Q: How does a binder grip a helical surface crowded with acidic side chains that are already comfortable in water? The target is a four-helix bundle copper-binding protein from Bacteroidota, and the binder is a nanobody, numbered sequentially rather than by an antibody scheme.

Target: MRNEKLLSTLGNCINHCNYCADACLDEDNVKMMKDCIRTDKVCAEVCSTLNQVLVTGYKNVDGLVKYCIEICNACADECGQHEHQHCQDCAKACRECAKACEAYLA

Starting nanobody: QVQLVESGGGMVQPGGSLRLSCAASGFTFSEHIMHWVRRAPGKGPEWVSTIYSSGRYIYYADSVKGRFTISRDNAKNTLYLQMNSLKPEDTALYYCAKIPYGGDKDNIESWYWGQGTQVTVSS

A model of the two together, with the target as the first chain:
Amino acid sequence: MRNEKLLSTLGNCINHCNYCADACLDEDNVKMMKDCIRTDKVCAEVCSTLNQVLVTGYKNVDGLVKYCIEICNACADECGQHEHQHCQDCAKACRECAKACEAYLA
Amino acid sequence: QVQLVESGGGMVQPGGSLRLSCAASGFTFSEHIMHWVRRAPGKGPEWVSTIYSSGRYIYYADSVKGRFTISRDNAKNTLYLQMNSLKPEDTALYYCAKIPYGGDKDNIESWYWGQGTQVTVSS
Repeated sequence: MRNEKLLSTLGNCINHCNYCADACLDEDNVKMMKDCIRTDKVCAEVCSTLNQVLVTGYKNVDGLVKYCIEICNACADECGQHEHQHCQDCAKACRECAKACEAYLA
Repeated sequence: QVQLVESGGGMVQPGGSLRLSCAASGFTFSEHIMHWVRRAPGKGPEWVSTIYSSGRYIYYADSVKGRFTISRDNAKNTLYLQMNSLKPEDTALYYCAKIPYGGDKDNIESWYWGQGTQVTVSS
């Protein structure tokens, strides 16, 4: 399958973002987690869309890849500010995903 | 150790412009959300602007929207605030700020702040 390494990295990022958003809902102070939840959900949607497009033969994808880099870094920024393990794991996964997307464009 | 050093303040007439700088060290600047806050005489802290690590996501307080521009140079570890169309009510001590690890976004008093740079807008 083409792009197999990037697809795997996107999948890991999608799973971490969705799990982190769900886990945030169970935190004692969910209001503090609002921006993390929102960016997690947006990041998961964008990564999912890119994943689905990359398995096709469609060639004009660089704009979506660039946006994926931006939203992954924003998500990592939000999650990285929180002490919860699910937030730290998500931030790491998002940074790795952004780096993989950057490598794809090089 | 986190250090934030603001500069570029001064006295300016209404309608004038100033550009503030903040030199950051002691943390990985390029991975952190940065903020500008200000404290007017006799008032509590007021959030002014926020910029995410990539420089792409940017937010402003309504009172400064359209007049102030936040930016960052991750290669130089420097945060900027371009202030145009300055008004007397913009007179304040301006700080660059960072939320500490595990910090509360709603408790601005608990954030890391620099020493501040004075901006005075008067005739």

A: It needs to cover surface while offering polar groups partners to replace that water. Here CDR1 reaches the target's Asp77 and Arg95, CDR2 lies along the helix from Tyr67 to Glu78, and CDR3 meets Asp35, Glu78 and the region around Gln81. All these structures and the binding effects that follow are computed predictions, not measurements. Each mutant is compared with the parent, the best design so far.

Q: Does Tyr101Leu, in CDR3, leave binding unchanged?

A: No, predicted binding rises sharply, and this becomes the parent. Tyrosine rests against the target's Glu83 and Gln88, whereas leucine settles against Gln81, His82 and Glu83, where a helix gives way to a loop. The smaller, branched side chain probably fits that corner better.

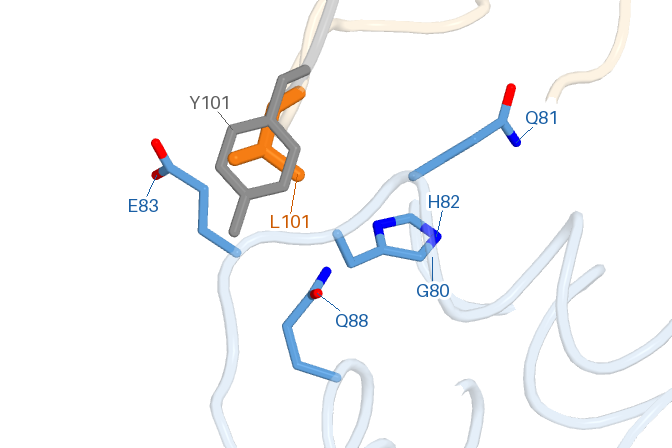
Tyr101Leu near target Gln81, His82, Glu83 and Gln88, with the old side chain gray, the new one orange and target residues blue. Only one of the repeated predictions is pictured each time, with dashes for its possible hydrogen bonds; the discussion ignores those that don't recur across predictions.

Q: Does Leu101Thr + Gly102Thr, both in CDR3, make a weaker binder?

A: Yes, far weaker by prediction, so the parent stays. Its Leu101 fits against the target loop while Gly102 makes a backbone-to-backbone hydrogen bond with target Gln81, but the mutant cannot be placed reliably. Adjacent beta-branched residues may distort CDR3, though neither mutation can be blamed individually.

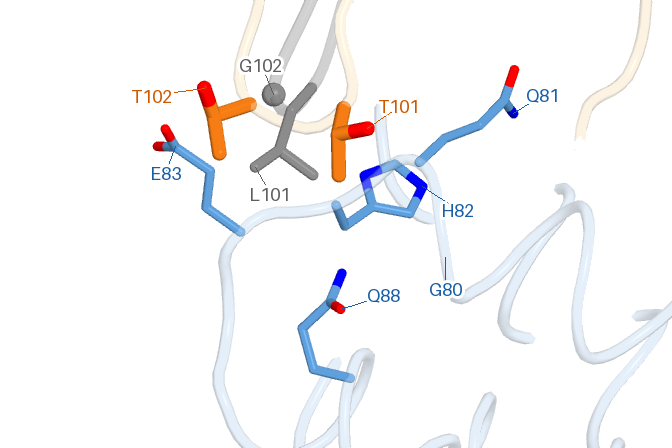
Leu101Thr + Gly102Thr laid onto the parent's pose, near target Gln81, His82 and Glu83.

Q: How would you characterise the impact of Leu101Phe on the bound state?

A: The modelled bound state is destabilised, so leucine remains. Phenylalanine keeps the target's His82 and Glu83 but trades Gln81 for Gln88, much like the original tyrosine. Both rings seem less suited than leucine to the space beside Gln81.

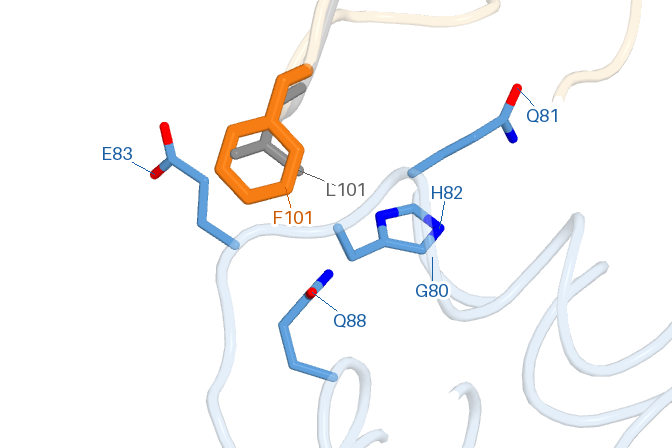
Leu101Phe beside target Gln81, His82, Glu83 and Gln88.

Q: I'm deciding whether to order Ser53Gln, in CDR2. Does it bind better or worse than the parent?

A: Much worse, the prediction says, and serine is kept. Ser53 hydrogen-bonds to target Asp77 through both backbone and hydroxyl, while the mutant finds no convincing bound arrangement. Glutamine can donate hydrogen bonds too, but is probably too long for such close quarters.

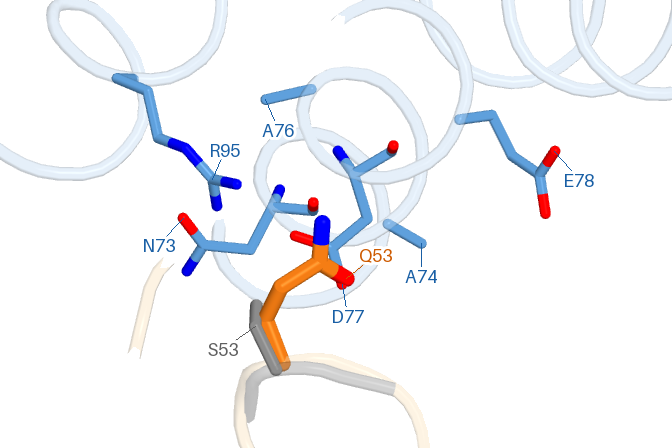
Ser53Gln laid onto the parent's pose, near target Asp77 and Arg95.

Q: What's Leu101Gln + Gly102Asn likely to do to binding?

A: It is predicted to diminish it greatly, so the parent stands. No dependable pose emerges to show what becomes of leucine's packing or glycine's bond to target Gln81. Losing a nonpolar side chain, losing backbone freedom, or both could be responsible.

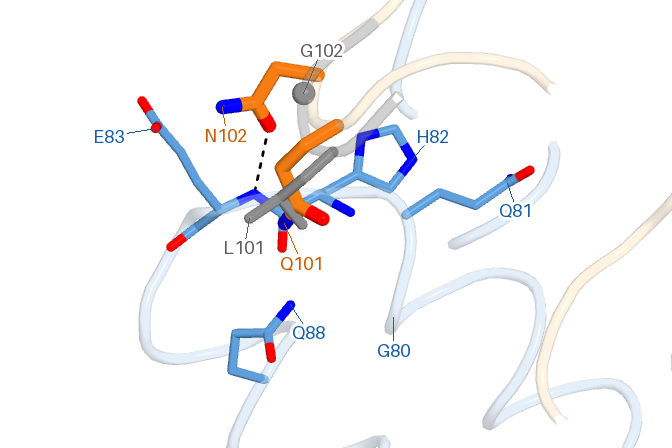
Leu101Gln + Gly102Asn with target Gln81, His82 and Glu83.

Q: Does Ser53Asp + Gly102Ile, spanning CDR2 and CDR3, leave binding unchanged?

A: No, computed binding falls steeply, and neither mutation is kept. The parent's residues hydrogen-bond to target Asp77 and Gln81, whereas the mutant's placement is uncertain. Aspartate would bring a negative charge up to Asp77, and isoleucine would constrain CDR3, but this pair cannot separate those effects.

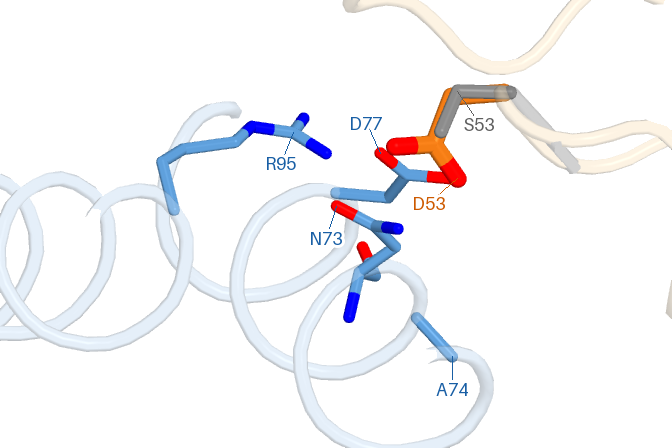
Ser53Asp laid onto the parent's pose, near target Asp77 and Arg95.

Q: Can you tell me whether Tyr57Leu, in CDR2, weakens the binder?

A: It is predicted to strengthen it, in fact, and becomes the parent. Tyrosine lies against the target's Glu70 and Ala74, while leucine only grazes Ala74. The contacts do not explain the gain.

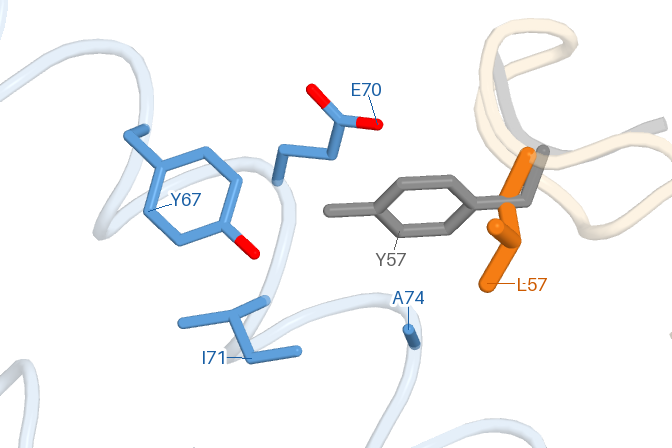
Tyr57Leu beside target Tyr67, Glu70, Ile71 and Ala74.

Q: What impact does Ser54His, also in CDR2, have on the bound state?

A: Its predicted stability is essentially unaltered, so serine stays. Serine brushes target Glu70, and histidine leans on Asn73 instead. There appears to be room for a ring, but little reward for it.

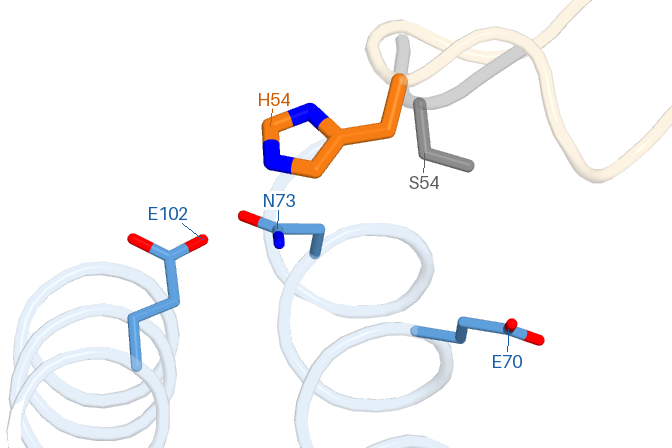
Ser54His near target Glu70 and Asn73.

Q: If I order Ile99Tyr, in CDR3, should I expect better or worse binding?

A: Neither; expect about the same, and the parent is retained. Isoleucine hardly reaches target Gln81, whereas tyrosine makes fuller contact. Covering more of a polar residue may gain only as much as displacing its water costs.

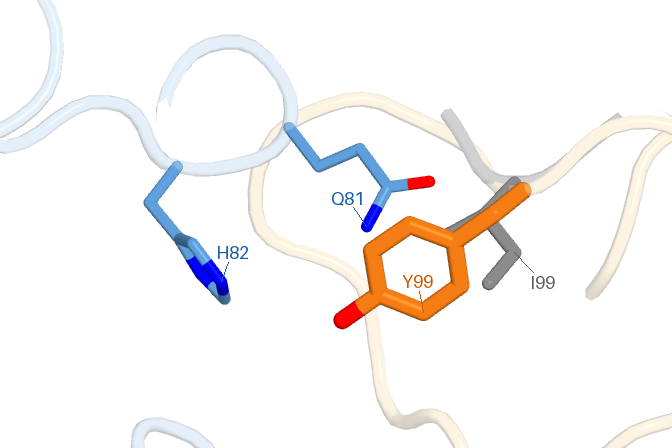
Ile99Tyr beside target Gln81 and His82.

Q: What's Tyr52His + Ile99Asn, in CDR2 and CDR3, likely to do?

A: Predicted binding drops heavily, so the pair is set aside. His52 preserves tyrosine's contacts with target Ala74, Asp77 and Glu78, including the hydrogen bond to Glu78, and Asn99 gains a hydrogen bond to Gln81. Elsewhere, binder Ile33, Tyr59 and Asp106 pick up target Gln81, Asp35 and Met32 respectively. However, binder Glu31 loses its packing against Arg95, and Leu101 loses Gln81 and His82. The interface may shift at the expense of more valuable contacts, though which mutation drives that is unclear.

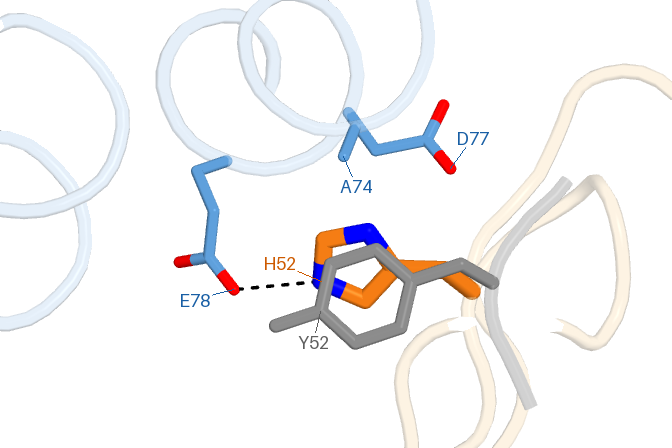
Tyr52His beside target Ala74, Asp77 and Glu78.

Q: Does Arg56Tyr + Asn107Asp, again in CDR2 and CDR3, leave binding unchanged?

A: No, modelled binding goes up, and both mutations enter the parent. Arg56 forms a salt bridge with target Glu70; tyrosine gives that up but lies against both Glu70 and Tyr67. Binder position 107 has no lasting target contact before or after. Aromatic packing may outweigh an exposed salt bridge, but the credit belongs to the pair.

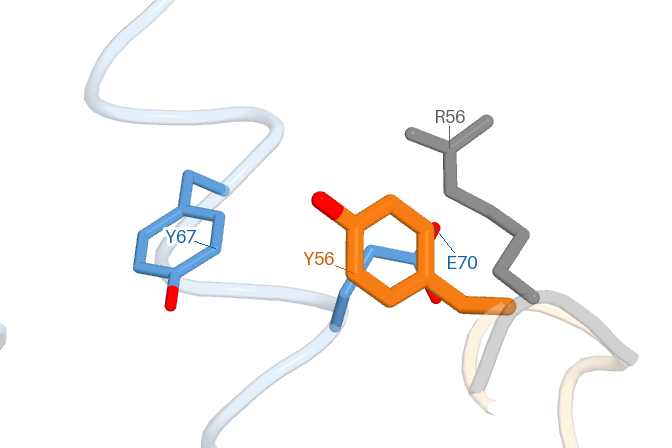
Arg56Tyr beside target Tyr67 and Glu70.

Q: I wonder whether Gly102Ile on its own makes a weaker binder.

A: Yes, it is predicted to be far weaker, so glycine stays. The backbone hydrogen bond to target Gln81 disappears, and isoleucine touches Glu83 instead. Having no side chain probably lets glycine bring the backbones together, which also fits the poor results of the paired mutations that replace it.

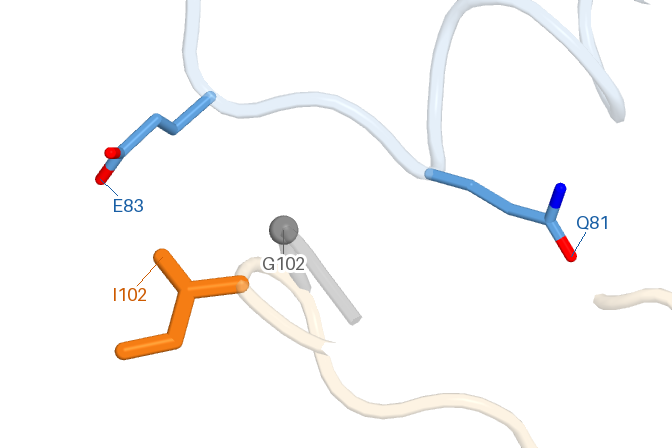
Gly102Ile near target Gln81 and Glu83.

Q: How does Ile33Lys, in CDR1, affect the bound state?

A: Its computed stability is about the same, and the parent stands. Lysine keeps isoleucine's contact with target Asp77 and adds a salt bridge to Glu78. The cost of pulling both charges from water may cancel their attraction.

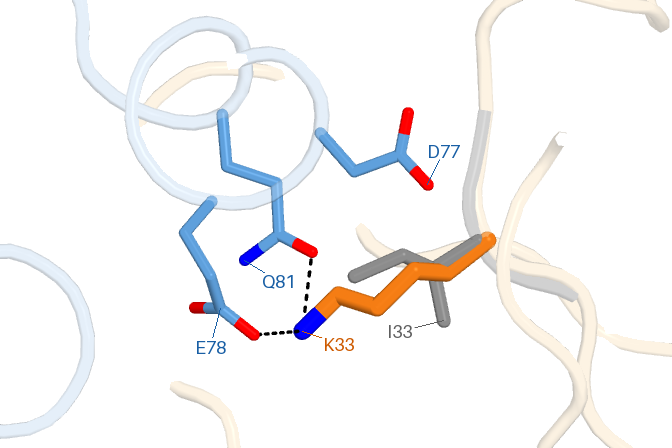
Ile33Lys beside target Asp77, Glu78 and Gln81.

Q: Suppose I order Ile33Met. Does it bind better or worse than the parent?

A: Neither, by prediction, so isoleucine remains. Methionine extends the contact from target Asp77 to Glu78 and Gln81 without clear benefit. Isoleucine, lysine and methionine all lie against Asp77, which may be all this position needs.

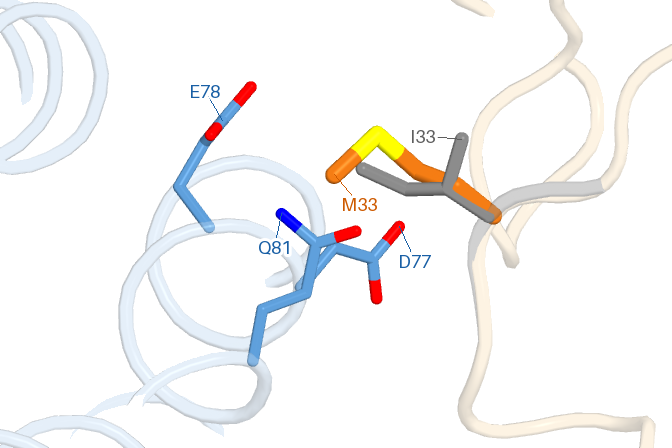
Ile33Met beside target Asp77, Glu78 and Gln81.

Q: What's Tyr52Ser likely to do to binding?

A: Diminish it severely, according to the prediction, so tyrosine is kept. Its ring covers target Ala74, Asp77 and Glu78, and it hydrogen-bonds to Glu78; with serine, no trustworthy complex emerges. Serine retains a hydroxyl but presumably lacks the necessary reach and surface.

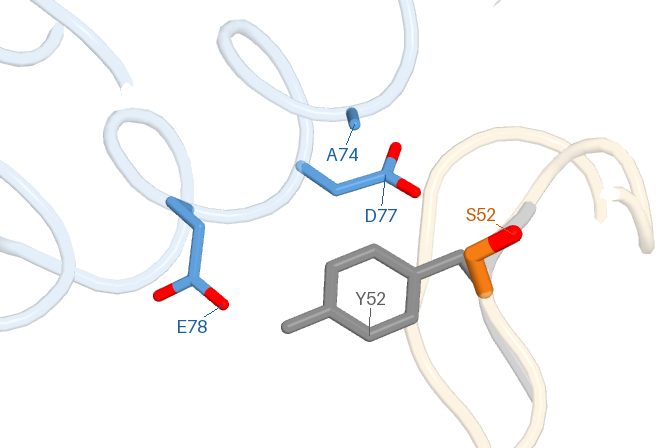
Tyr52Ser laid onto the parent's pose, near target Ala74, Asp77 and Glu78.

Q: Does Ser53Lys leave binding unchanged?

A: No, predicted binding falls sharply, and the parent stays. Serine here hydrogen-bonds to target Asp77 and Arg95, while the lysine mutant has no well-defined placement. Glutamine, lysine and, within a pair, aspartate all fare badly, suggesting that size matters more than charge.

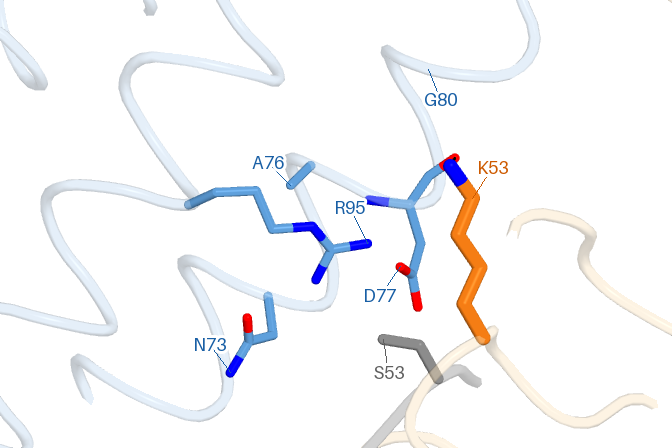
Ser53Lys laid onto the parent's pose, near target Asp77 and Arg95.

Q: Which design comes out best overall?

A: The one carrying Arg56Tyr + Tyr57Leu + Tyr101Leu + Asn107Asp. It is predicted to bind far better than the start, with moderate confidence in the modelled interface.

Its sequence: QVQLVESGGGMVQPGGSLRLSCAASGFTFSEHIMHWVRRAPGKGPEWVSTIYSSGYLIYYADSVKGRFTISRDNAKNTLYLQMNSLKPEDTALYYCAKIPLGGDKDDIESWYWGQGTQVTVSS

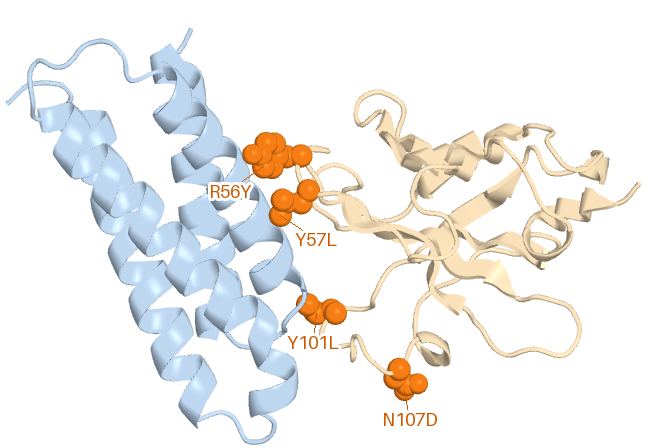
The whole final complex, with the target pale blue, the binder pale orange and side chains that differ from the start as orange spheres.

Q: So what does this target want from a binder?

A: The predictions favor close fit around the target's Asp77 and Gln81. In CDR2, that means a broad, hydrogen-bonding tyrosine at 52 and a small serine at 53. In CDR3, it means leucine rather than an aromatic ring at 101, and glycine at 102 for the backbone bond. Binder Glu31 against target Arg95, and Lys105 bridging to Asp35 and Glu78, also contribute contacts, although no mutant tests them.

The predictions also favor leucine over tyrosine at binder position 57, and tyrosine at 56 together with aspartate at 107. Positions 33, 54 and 99 tolerate the single mutations tried without gaining from them. What they argue against is enlarging 53 or 102, stripping the ring from 52, and assuming that an acidic surface will reward every added positive charge.